Designing a minibinder for a Mesorhizobium methyltransferase

The target is an S-adenosyl-L-methionine-dependent methyltransferase from an unclassified Mesorhizobium, possibly just one domain of it.

Target sequence: MEDASPSRTALRVARLRALHQFSPQAALFRDRCALAILGEAAPNAGELSQEDEHGRRMRLFVASRDRLAEDWLSAAVRRGVRQVVVLGAGLDTFALRNPYPDLAVFEVDHPATQAWKRQRIAEAGLAEPAGAAFVPVDFERQSLAGELAAAGLKTTEPGFFIWLGVVPYLTREAIFATLGYIAGLPGSL

Starting binder sequence: MEAILISSNEEFEKDLEAFLKFLKKKNPDFDEKKSRKLSKKAHKLFKKLGSDWDLAVVFDTNS

A model of the two together, with the target as the first chain:
Amino acid sequence: MEDASPSRTALRVARLRALHQFSPQAALFRDRCALAILGEAAPNAGELSQEDEHGRRMRLFVASRDRLAEDWLSAAVRRGVRQVVVLGAGLDTFALRNPYPDLAVFEVDHPATQAWKRQRIAEAGLAEPAGAAFVPVDFERQSLAGELAAAGLKTTEPGFFIWLGVVPYLTREAIFATLGYIAGLPGSL
Amino acid sequence: MEAILISSNEEFEKDLEAFLKFLKKKNPDFDEKKSRKLSKKAHKLFKKLGSDWDLAVVFDTNS
């Protein structure tokens, strides 16, 4: 629980998503849960007016990549995809906002970060989504493949993987190992 | 199978080709051409925004 790097980044990204909801460009990515999940850590509109150009670009980058991921997921669901895996989920709120009743969501994160997220959900008065599985994985000690299979991921069916904010934490070798797992899935039948 | 690889990092093209080659080697059904096209389109957008975030990956394994 005391590894601050992933939790700090998850908090910073979540604050950017929440801050974006006050902006004139909020329509780019609306997230009704972004402020609630943060509780006392949530930004206010005044913080937006104090934003410098670097902060504005970071906020828009986060909003844009979230929008892109969810738009592409929407297209995949229309094509028949019924499972999504969110790697390094942090405080991402898609599972709480999932508009697709038949879409299974698997959230993968380090055990400490995931425990923190579940505490944040409970403290915010948000319901844990019935169609989501929380899959704690320490990528340096555990098999992603094994843990997803144990959680019920159907590797012979189509899937969609979202992995945002990766590089600050992982070696290049670890990134390629995760990509290799995904690429090796038999869903290409 | 296809992926969008998103980065504002100036070394993006080197990383992109390495990732695409790796993915194609691991899965011959990986659509390298479409993935490169989508990733380069996304990169142009995100390069204008600038960021400390170097890589985001979105996969669609739909067969």
């Amino acid at each position: 629980m005391e590894d601050a790097s992933p939790s700090r980044t998850a908090l910073r990204v979540a604050r950017l998503r929440a801050l974006h909801q006050f902006s004139p460009q909020a329509a780019l990515f609306r997230d009704r849960c972004a402020l609630a999940i943060l509780g006392e850590a949530a930004p206010n509109a005044g913080e937006l007016s104090q934003e410098d150009e670097h902060g504005r670009r970071m906020r828009l980058f986060v909003a844009s990549r979230d929008r892109l991921a969810e738009d592409w997921l929407s297209a995949a669901v229309r094509r028949g995809v019924r499972q999504v895996v969110v790697l390094g989920a942090g405080l991402d709120t898609f599972a709480l906002r999932n508009p697709y009743p038949d879409l299974a969501v698997f959230e993968v994160d380090h055990p400490a970060t995931q425990a923190w997220k579940r505490q944040r959900i409970a403290e915010a008065g948000l319901a844990e989504p019935a169609g989501a599985a929380f899959v704690p994985v320490d990528f340096e000690r555990q098999s992603l493949a094994g843990e997803l299979a144990a959680a019920g991921l159907k590797t012979t069916e189509p899937g969609f993987f979202i992995w945002l904010g990766v590089v600050p934490y992982l070696t290049r070798e670890a990134i390629f190992a995760t990509l290799g797992y995904i690429a090796g899935l038999p869903g290409s039948l | 199978m296809e992926a969008i690889l998103i980065s504002s990092n100036e070394e993006f093209e080197k990383d992109l080709e390495a990732f695409l080659k790796f993915l194609k080697k691991k899965n011959p059904d990986f659509d390298e051409k479409k993935s490169r096209k989508l990733s380069k389109k996304a990169h142009k957008l995100f390069k204008k925004l600038g960021s400390d975030w170097d890589l985001a990956v979105v996969f669609d394994t739909n067969s």

All structures and outcomes described here are computed predictions, and none is an experimental measurement.

Q: The first candidate makes the substitutions Ala3→Glu and Trp53→His in the binder. How does it compare with the starting design?

A: Predicted affinity falls sharply, so the starting design remains the incumbent. Ala3 only grazes the target's Trp72, while Trp53 lies against target residues Thr9, Arg12, Met58 and Pro168. The candidate cannot be placed reliably on the target, leaving no new contacts to explain the drop.

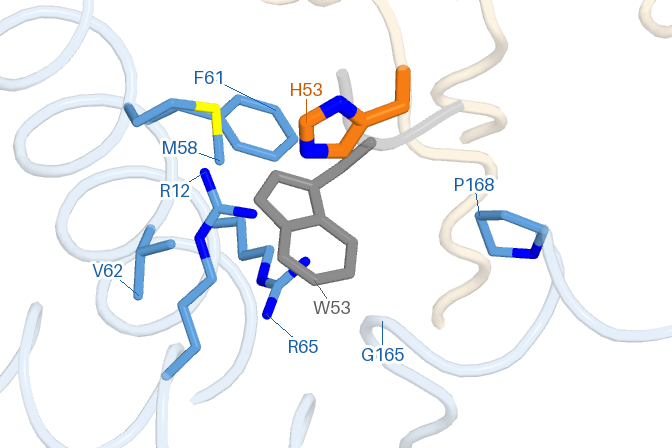
Trp53→His near target Arg12, Met58 and Pro168, with the old side chain gray, the new one orange and target residues blue. Here and below, any dashes link polar atoms that lie close in one sampled model; the text follows the consensus of the predictions, so the two can differ.

Q: What do Phe22→Ile, Leu23→Ile and Ser51→Ile do together?

A: They are predicted to weaken binding. In the binder's first helix, Phe22 covers the target's Phe176, Leu179 and Gly180, and Leu23 also meets Leu179; the loop residue Ser51 has no lasting partner. The new pose is uncertain, but isoleucine branches close to the backbone and may fit this helical patch less well.

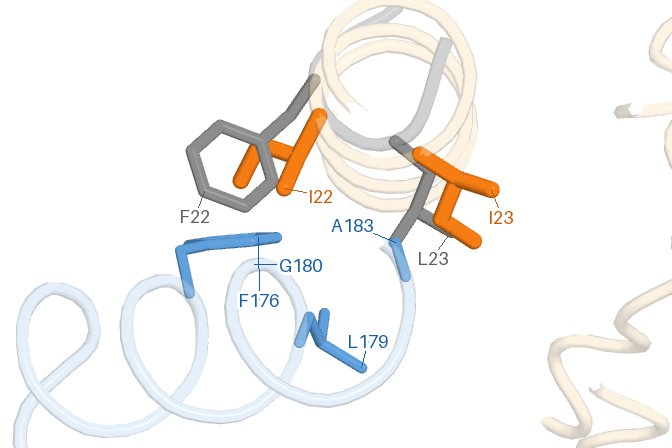
Phe22→Ile and Leu23→Ile beside target Phe176, Leu179 and Gly180.

Q: How does a candidate with Lys26→Val, Leu55→Ile and Ser63→Glu fare?

A: It comes out behind in the prediction. In the incumbent, Lys26 touches the target's Gly180 and Ser63 its Ser188, while Leu55 rests on target Val167 and forms a backbone hydrogen bond with Val166. With no dependable model of the new complex, the cause remains open.

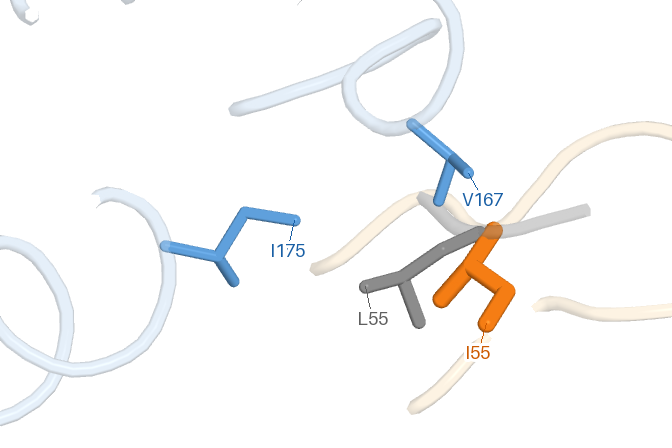
Leu55→Ile near target Val167 and Ile175.

Q: What follows from Glu10→Pro and Trp53→Gly?

A: Predicted affinity rises sharply, and this candidate becomes the incumbent. Binder position 10 has no persistent target contact before or after. Gly53 gives up the tryptophan's contacts and merely brushes target Phe61, so added contact does not explain the gain. Glycine may let its loop turn in a way that tryptophan and histidine resist, or proline may stiffen the other loop; the two effects cannot be separated.

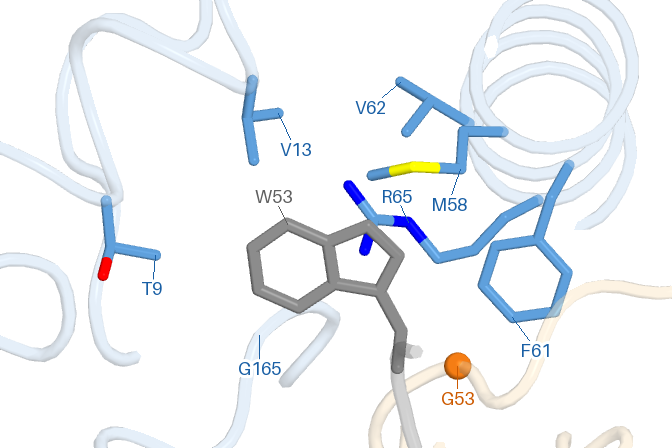
Trp53→Gly near target Met58, Phe61 and Arg65.

Q: With Pro10 and Gly53 in place, what is the effect of Lys26→Thr, Asp60→Ile and Thr61→Tyr?

A: The trio is predicted to impair binding severely. Ile60, in the binder's second strand, still lies against target Trp72 and Phe160, but cannot form the aspartate's salt bridge with target Arg79. Tyr61 meets target Pro158 and loses the threonine's hydrogen bonds to target Gly159. These polar losses probably outweigh the new contact between Thr26 and target Ala183.

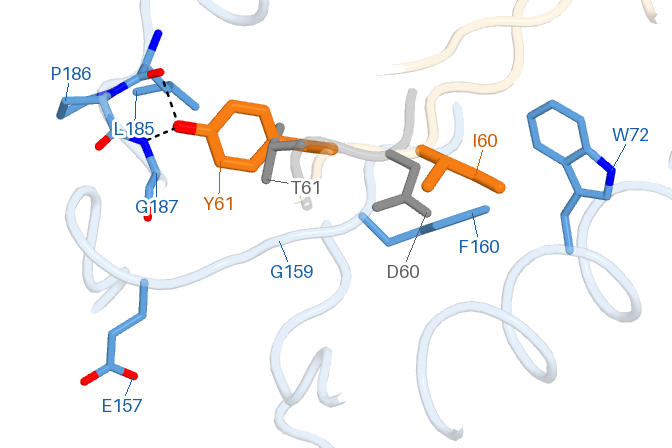
Thr61→Tyr and Asp60→Ile near target Trp72, Gly159 and Phe160.

Q: Where do Phe22→Leu, Phe46→Met and Gly50→Ala leave the design?

A: It comes out far behind in the prediction. Phe46, on the binder's second helix, normally sits among target Phe61, Ser64, Arg65 and Leu68, while Gly50 just reaches target Arg57. No trustworthy pose emerges. Removing the aromatic ring from both binder helices plausibly leaves their hydrophobic patches poorly filled.

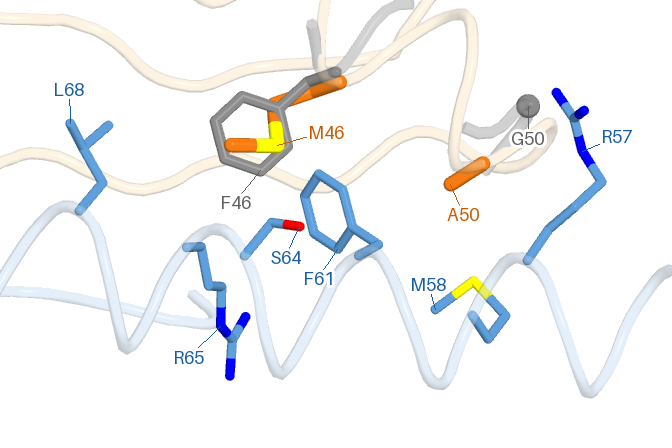
Phe46→Met and Gly50→Ala near target Arg57, Phe61 and Leu68.

Q: What happens with Ser8→Arg, Asp60→Leu and Thr61→Ser?

A: Predicted affinity falls steeply. Arg8 makes fuller contact with target Phe61 than serine does, but Leu60 forfeits the salt bridge to target Arg79. Ser61 touches target Gly159 without hydrogen bonding to it, and no longer reaches target Phe161. Again, the end of the binder's strand seems to need its polar links.

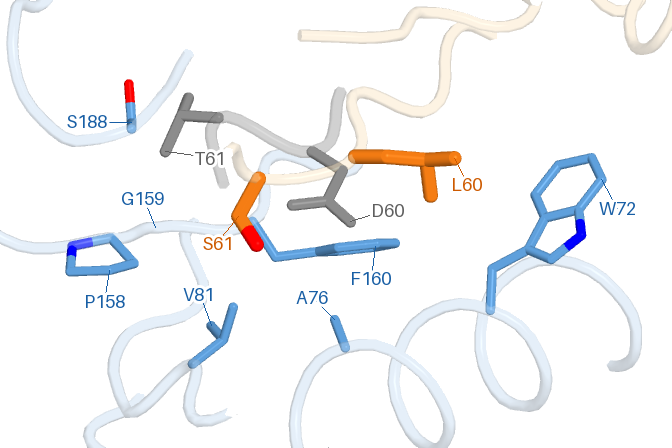
Thr61→Ser and Asp60→Leu near target Trp72, Gly159 and Phe160.

Q: How do Ser51→Ala, Ala56→Asp and Val57→Ile affect the design?

A: They are predicted to boost binding greatly, and all are carried forward. Ala51 settles against target Leu60 and Phe61, where serine has no stable contact. Asp56 retains the alanine's contact with target Leu164 and adds a salt bridge to Arg65 and a hydrogen bond to the Gly165 backbone. Ile57 keeps its backbone bond to target Trp163, trading contact with Leu179 for Trp163 and Val167. Both charge pairing and a closer hydrophobic fit could contribute, and no substitution can take sole credit.

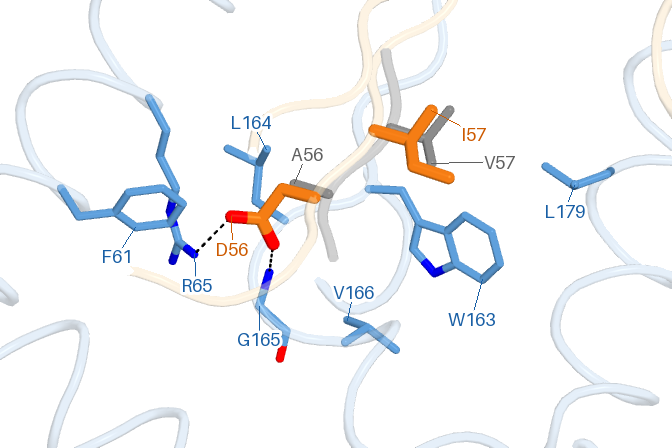
Ala56→Asp and Val57→Ile near target Arg65, Trp163 and Gly165.

Q: What comes of Phe19→Met, Ala51→Glu and Asp54→Tyr?

A: Predicted affinity falls a long way. Phe19, in the binder's first helix, nestles against target Ile175, Phe176 and Leu179, whereas methionine only skims the last two. Glu51 leaves target Leu60 and Phe61 for Met58, and Tyr54 leaves target Pro168 for Met58 and Phe61. The lost aromatic packing and a charge introduced beside a hydrophobic surface are both plausible costs.

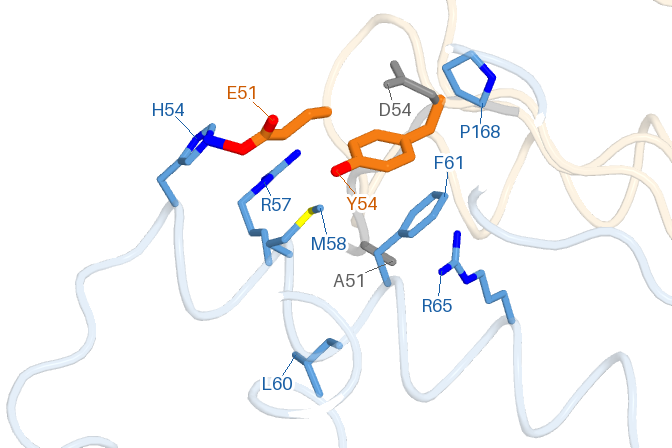
Asp54→Tyr and Ala51→Glu near target Met58, Phe61 and Pro168.

Q: How does the pair Ala18→Glu and Leu55→Tyr perform?

A: It is predicted to diminish binding considerably. Glu18 gains a salt bridge with target Arg172 and firmer contact with Phe176, and Tyr55 meets target Val167 as leucine does. However, the binder's Phe19 loses touch with target Ile175. The larger side chains may disturb that packing, though the contacts do little to explain so large a drop.

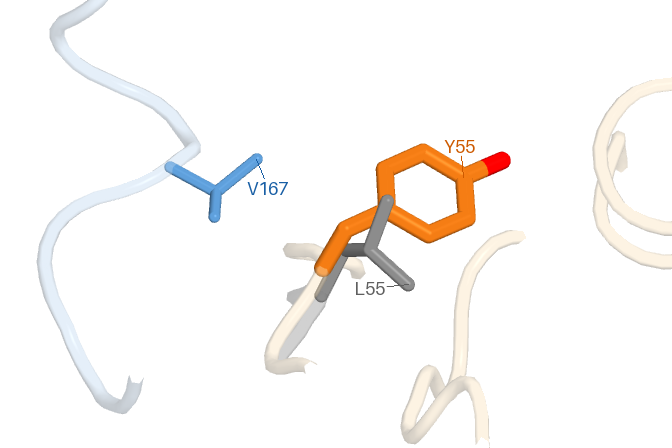
Leu55→Tyr beside target Val167.

Q: What is the result of Met1→His, Ile4→Tyr and Phe59→Ser?

A: The candidate comes out well behind in the prediction. In the incumbent, Met1 contacts target Ile182 and Ala183, Ile4 contacts target Leu68 and Trp72, and Phe59 fills the space by target Phe161, Leu179 and Ile182. The new binding mode is unresolved, but making these hydrophobic side chains more polar probably suits their nonpolar partners badly.

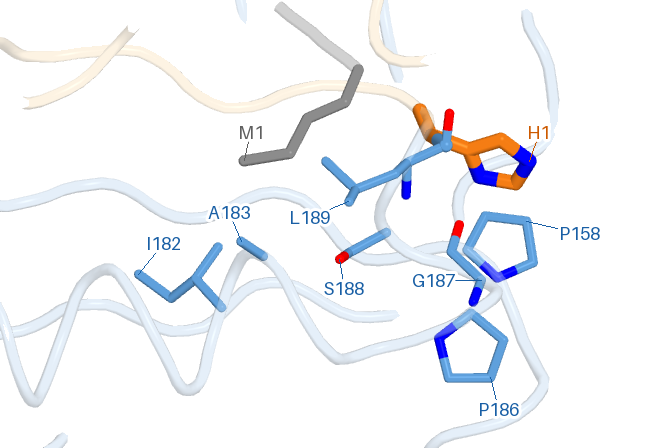
Met1→His near target Ile182, Ala183 and Leu189.

Q: What about Leu23→Met with Ala51→Gln?

A: These are predicted to weaken binding markedly. Met23 keeps target Leu179 and adds Ala183, but Gln51 lifts away from target Leu60 and Phe61 and scarcely reaches Arg57. The binder's Met1, Ile4 and Ile6 also lose contacts. Together with the isoleucine and glutamate candidates, this suggests that binder position 51 prefers a small side chain.

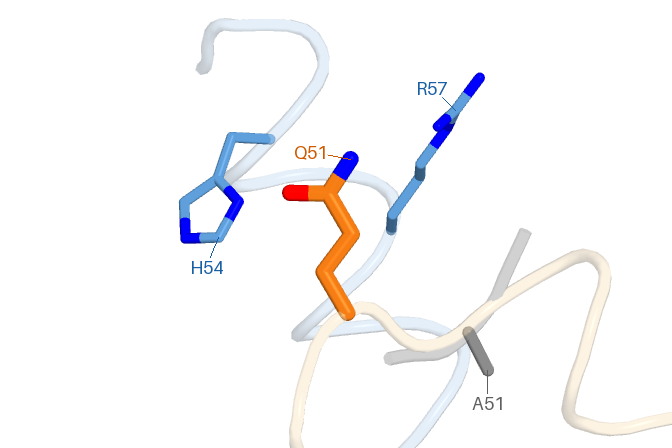
Ala51→Gln near target His54 and Arg57, with the old binder laid onto the new pose.

Q: What do Asp29→Asn, Phe59→Ile and Asn62→Ser bring?

A: They are predicted to improve binding, making this the new incumbent. Asn29 touches target Leu189 as aspartate does. Ile59 preserves the backbone bond to target Phe161, but its side chain keeps only Ile182. Ser62 stays on target Pro158, giving up Val81 and a hydrogen bond to the Arg79 backbone. These thinner contacts do not explain the gain; perhaps isoleucine's preference for strands helps, or the removal of a charge beside Leu189.

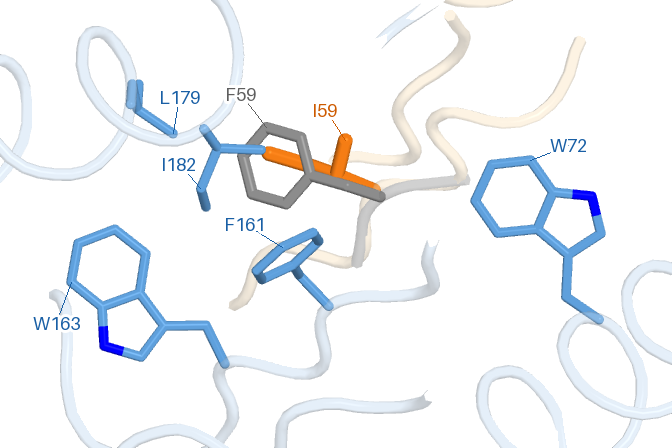
Phe59→Ile near target Phe161, Leu179 and Ile182.

Q: How does the design respond to Phe22→Ile, Asp60→Ser and Thr61→Ser?

A: Predicted affinity falls substantially. Ile22 holds target Phe176 and Leu179 but misses Gly180. Ser60 offers target Arg79 a neutral hydrogen bond in place of the salt bridge. Ser61 keeps its bonds to target Gly159 but loses the backbone bond to Leu189 and the contact with Phe161. The aromatic ring, the negative charge and threonine's methyl group may each matter.

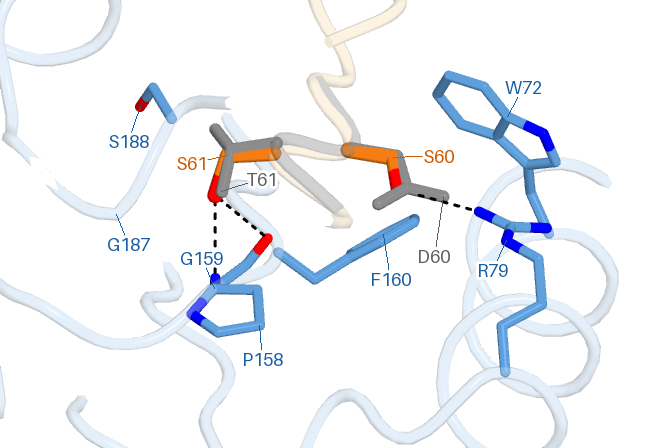
Thr61→Ser and Asp60→Ser near target Arg79, Gly159 and Ser188.

Q: What is the outcome of Phe19→Trp, Asn27→Pro and Phe46→Val?

A: They are predicted to impair binding heavily. The binder shifts on the target, and Trp19 retains only target Phe176. Pro27 cannot donate the asparagine's hydrogen bonds to the backbone of target Ala183 and Ser188. Val46 makes only glancing contact with target Phe61 and Ser64. One hydrophobic anchor may now be too bulky and the other too short.

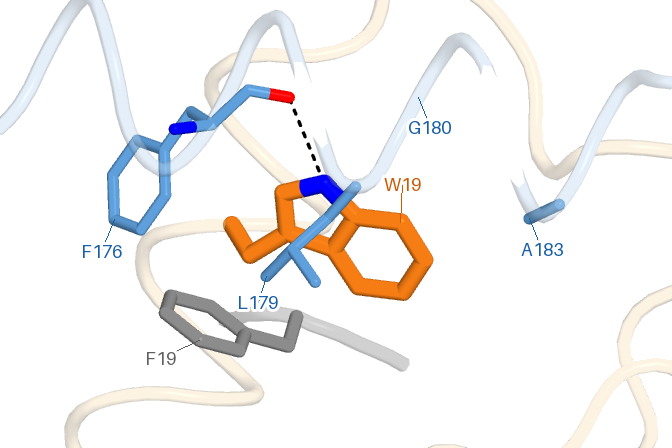
Phe19→Trp near target Phe176 and Leu179, with the old binder laid onto the new pose.

Q: How do Ile4→Leu, Ala18→Asp and Ile57→Lys fare?

A: The candidate lands far behind in the prediction. Ile4 normally meets target Leu68 and Trp72, Ala18 lies at the fringe of target Arg172 and Phe176, and Ile57 rests on target Trp163 and Val167. The pose is too uncertain to interpret, although burying lysine's charge against that last pair would probably be costly.

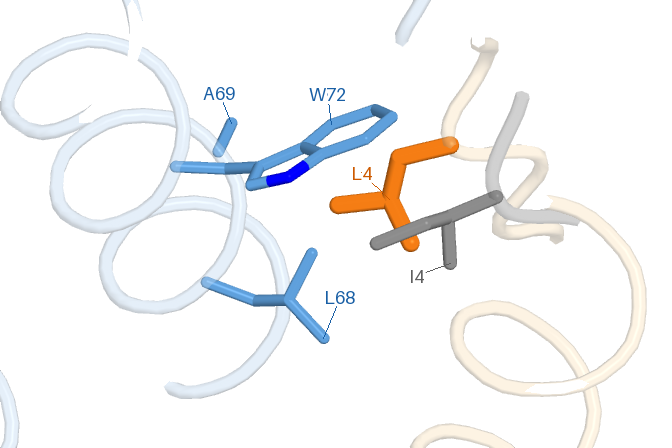
Ile4→Leu near target Leu68, Ala69 and Trp72, with the candidate laid onto the earlier design's pose.

Q: What changes with Leu23→His, Asn29→Phe and Ile59→Leu?

A: Predicted affinity falls. His23 and Phe29 keep their respective target partners, Leu179 and Leu189, and Leu59 regains target Phe161 and Leu179. Elsewhere, the binder's Glu2, Ile4 and Ile6 each lose a contact, and its Lys34 approaches target Arg79. Repulsion between those positive charges may contribute, as may a polar histidine on a hydrophobic patch.

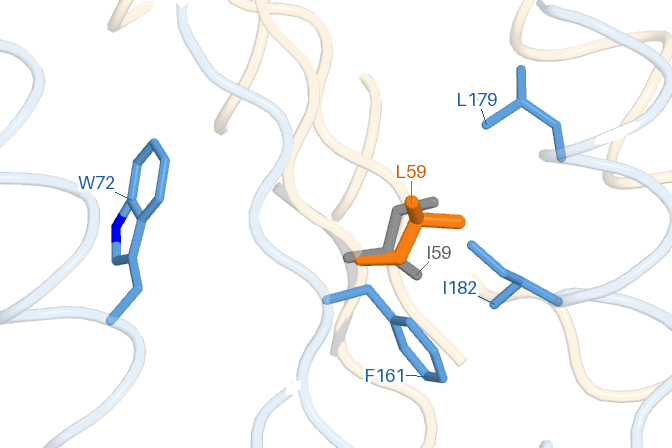
Ile59→Leu near target Phe161, Leu179 and Ile182.

Q: What is the effect of Phe22→Tyr, Asp56→Glu and Thr61→Asn?

A: They are predicted to diminish binding, so the incumbent stays. Tyr22 adds a hydrogen bond to the backbone of target Phe176. Glu56 preserves the links to target Arg65 and Gly165 and also reaches Phe61. Asn61 gains a hydrogen bond to target Ser188 but loses Phe161. The contacts give no clear reason for the decline, though new hydrogen bonds may not repay the cost of shedding water.

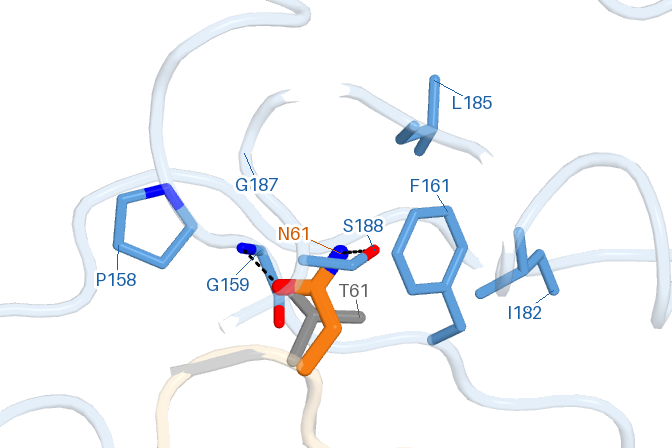
Thr61→Asn near target Gly159, Phe161 and Ser188.

The best design overall carries Glu10→Pro, Asp29→Asn, Ser51→Ala, Trp53→Gly, Ala56→Asp, Val57→Ile, Phe59→Ile and Asn62→Ser. It comes out far ahead of the starting design in the prediction, and its interface is modelled with confidence.

Final binder sequence: MEAILISSNPEFEKDLEAFLKFLKKKNPNFDEKKSRKLSKKAHKLFKKLGADGDLDIVIDTSS

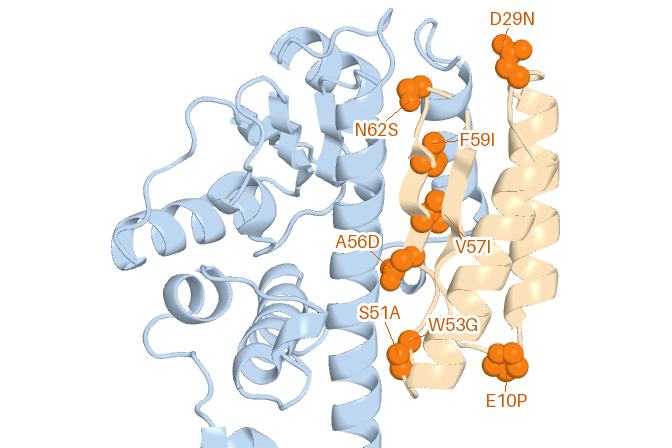
The whole final complex, with the target pale blue, the binder pale orange and side chains that differ from the start as orange spheres.

Because every candidate combines substitutions, preferences at single positions are inferences. The predictions favor a binder strand that pairs with the target's own, through backbone bonds from Ile57 to target Trp163 and Ile59 to target Phe161, continued by Thr61 to target Gly159. Branched hydrophobic side chains suit binder positions 57 and 59, threonine suits 61, and aspartates at 56 and 60 complement target Arg65 and Arg79.

Around this strand, the predictions favor phenylalanine at binder positions 19 and 22, with leucine at 23, against the target helix bearing Phe176 and Leu179. The binder's Phe46 and Ile4 cover the target helix bearing Phe61, Leu68 and Trp72, and its Asn27 bonds to the target backbone. The loop before the strand does best with small residues, alanine at 51 and glycine at 53, followed by leucine at 55.

The predictions argue against replacing those phenylalanines, removing the charge at binder position 60, enlarging position 51, or putting polar or charged groups at 57 and 59. Extra contacts alone are a poor guide, since several candidates gain a hydrogen bond or salt bridge and still fall in predicted affinity.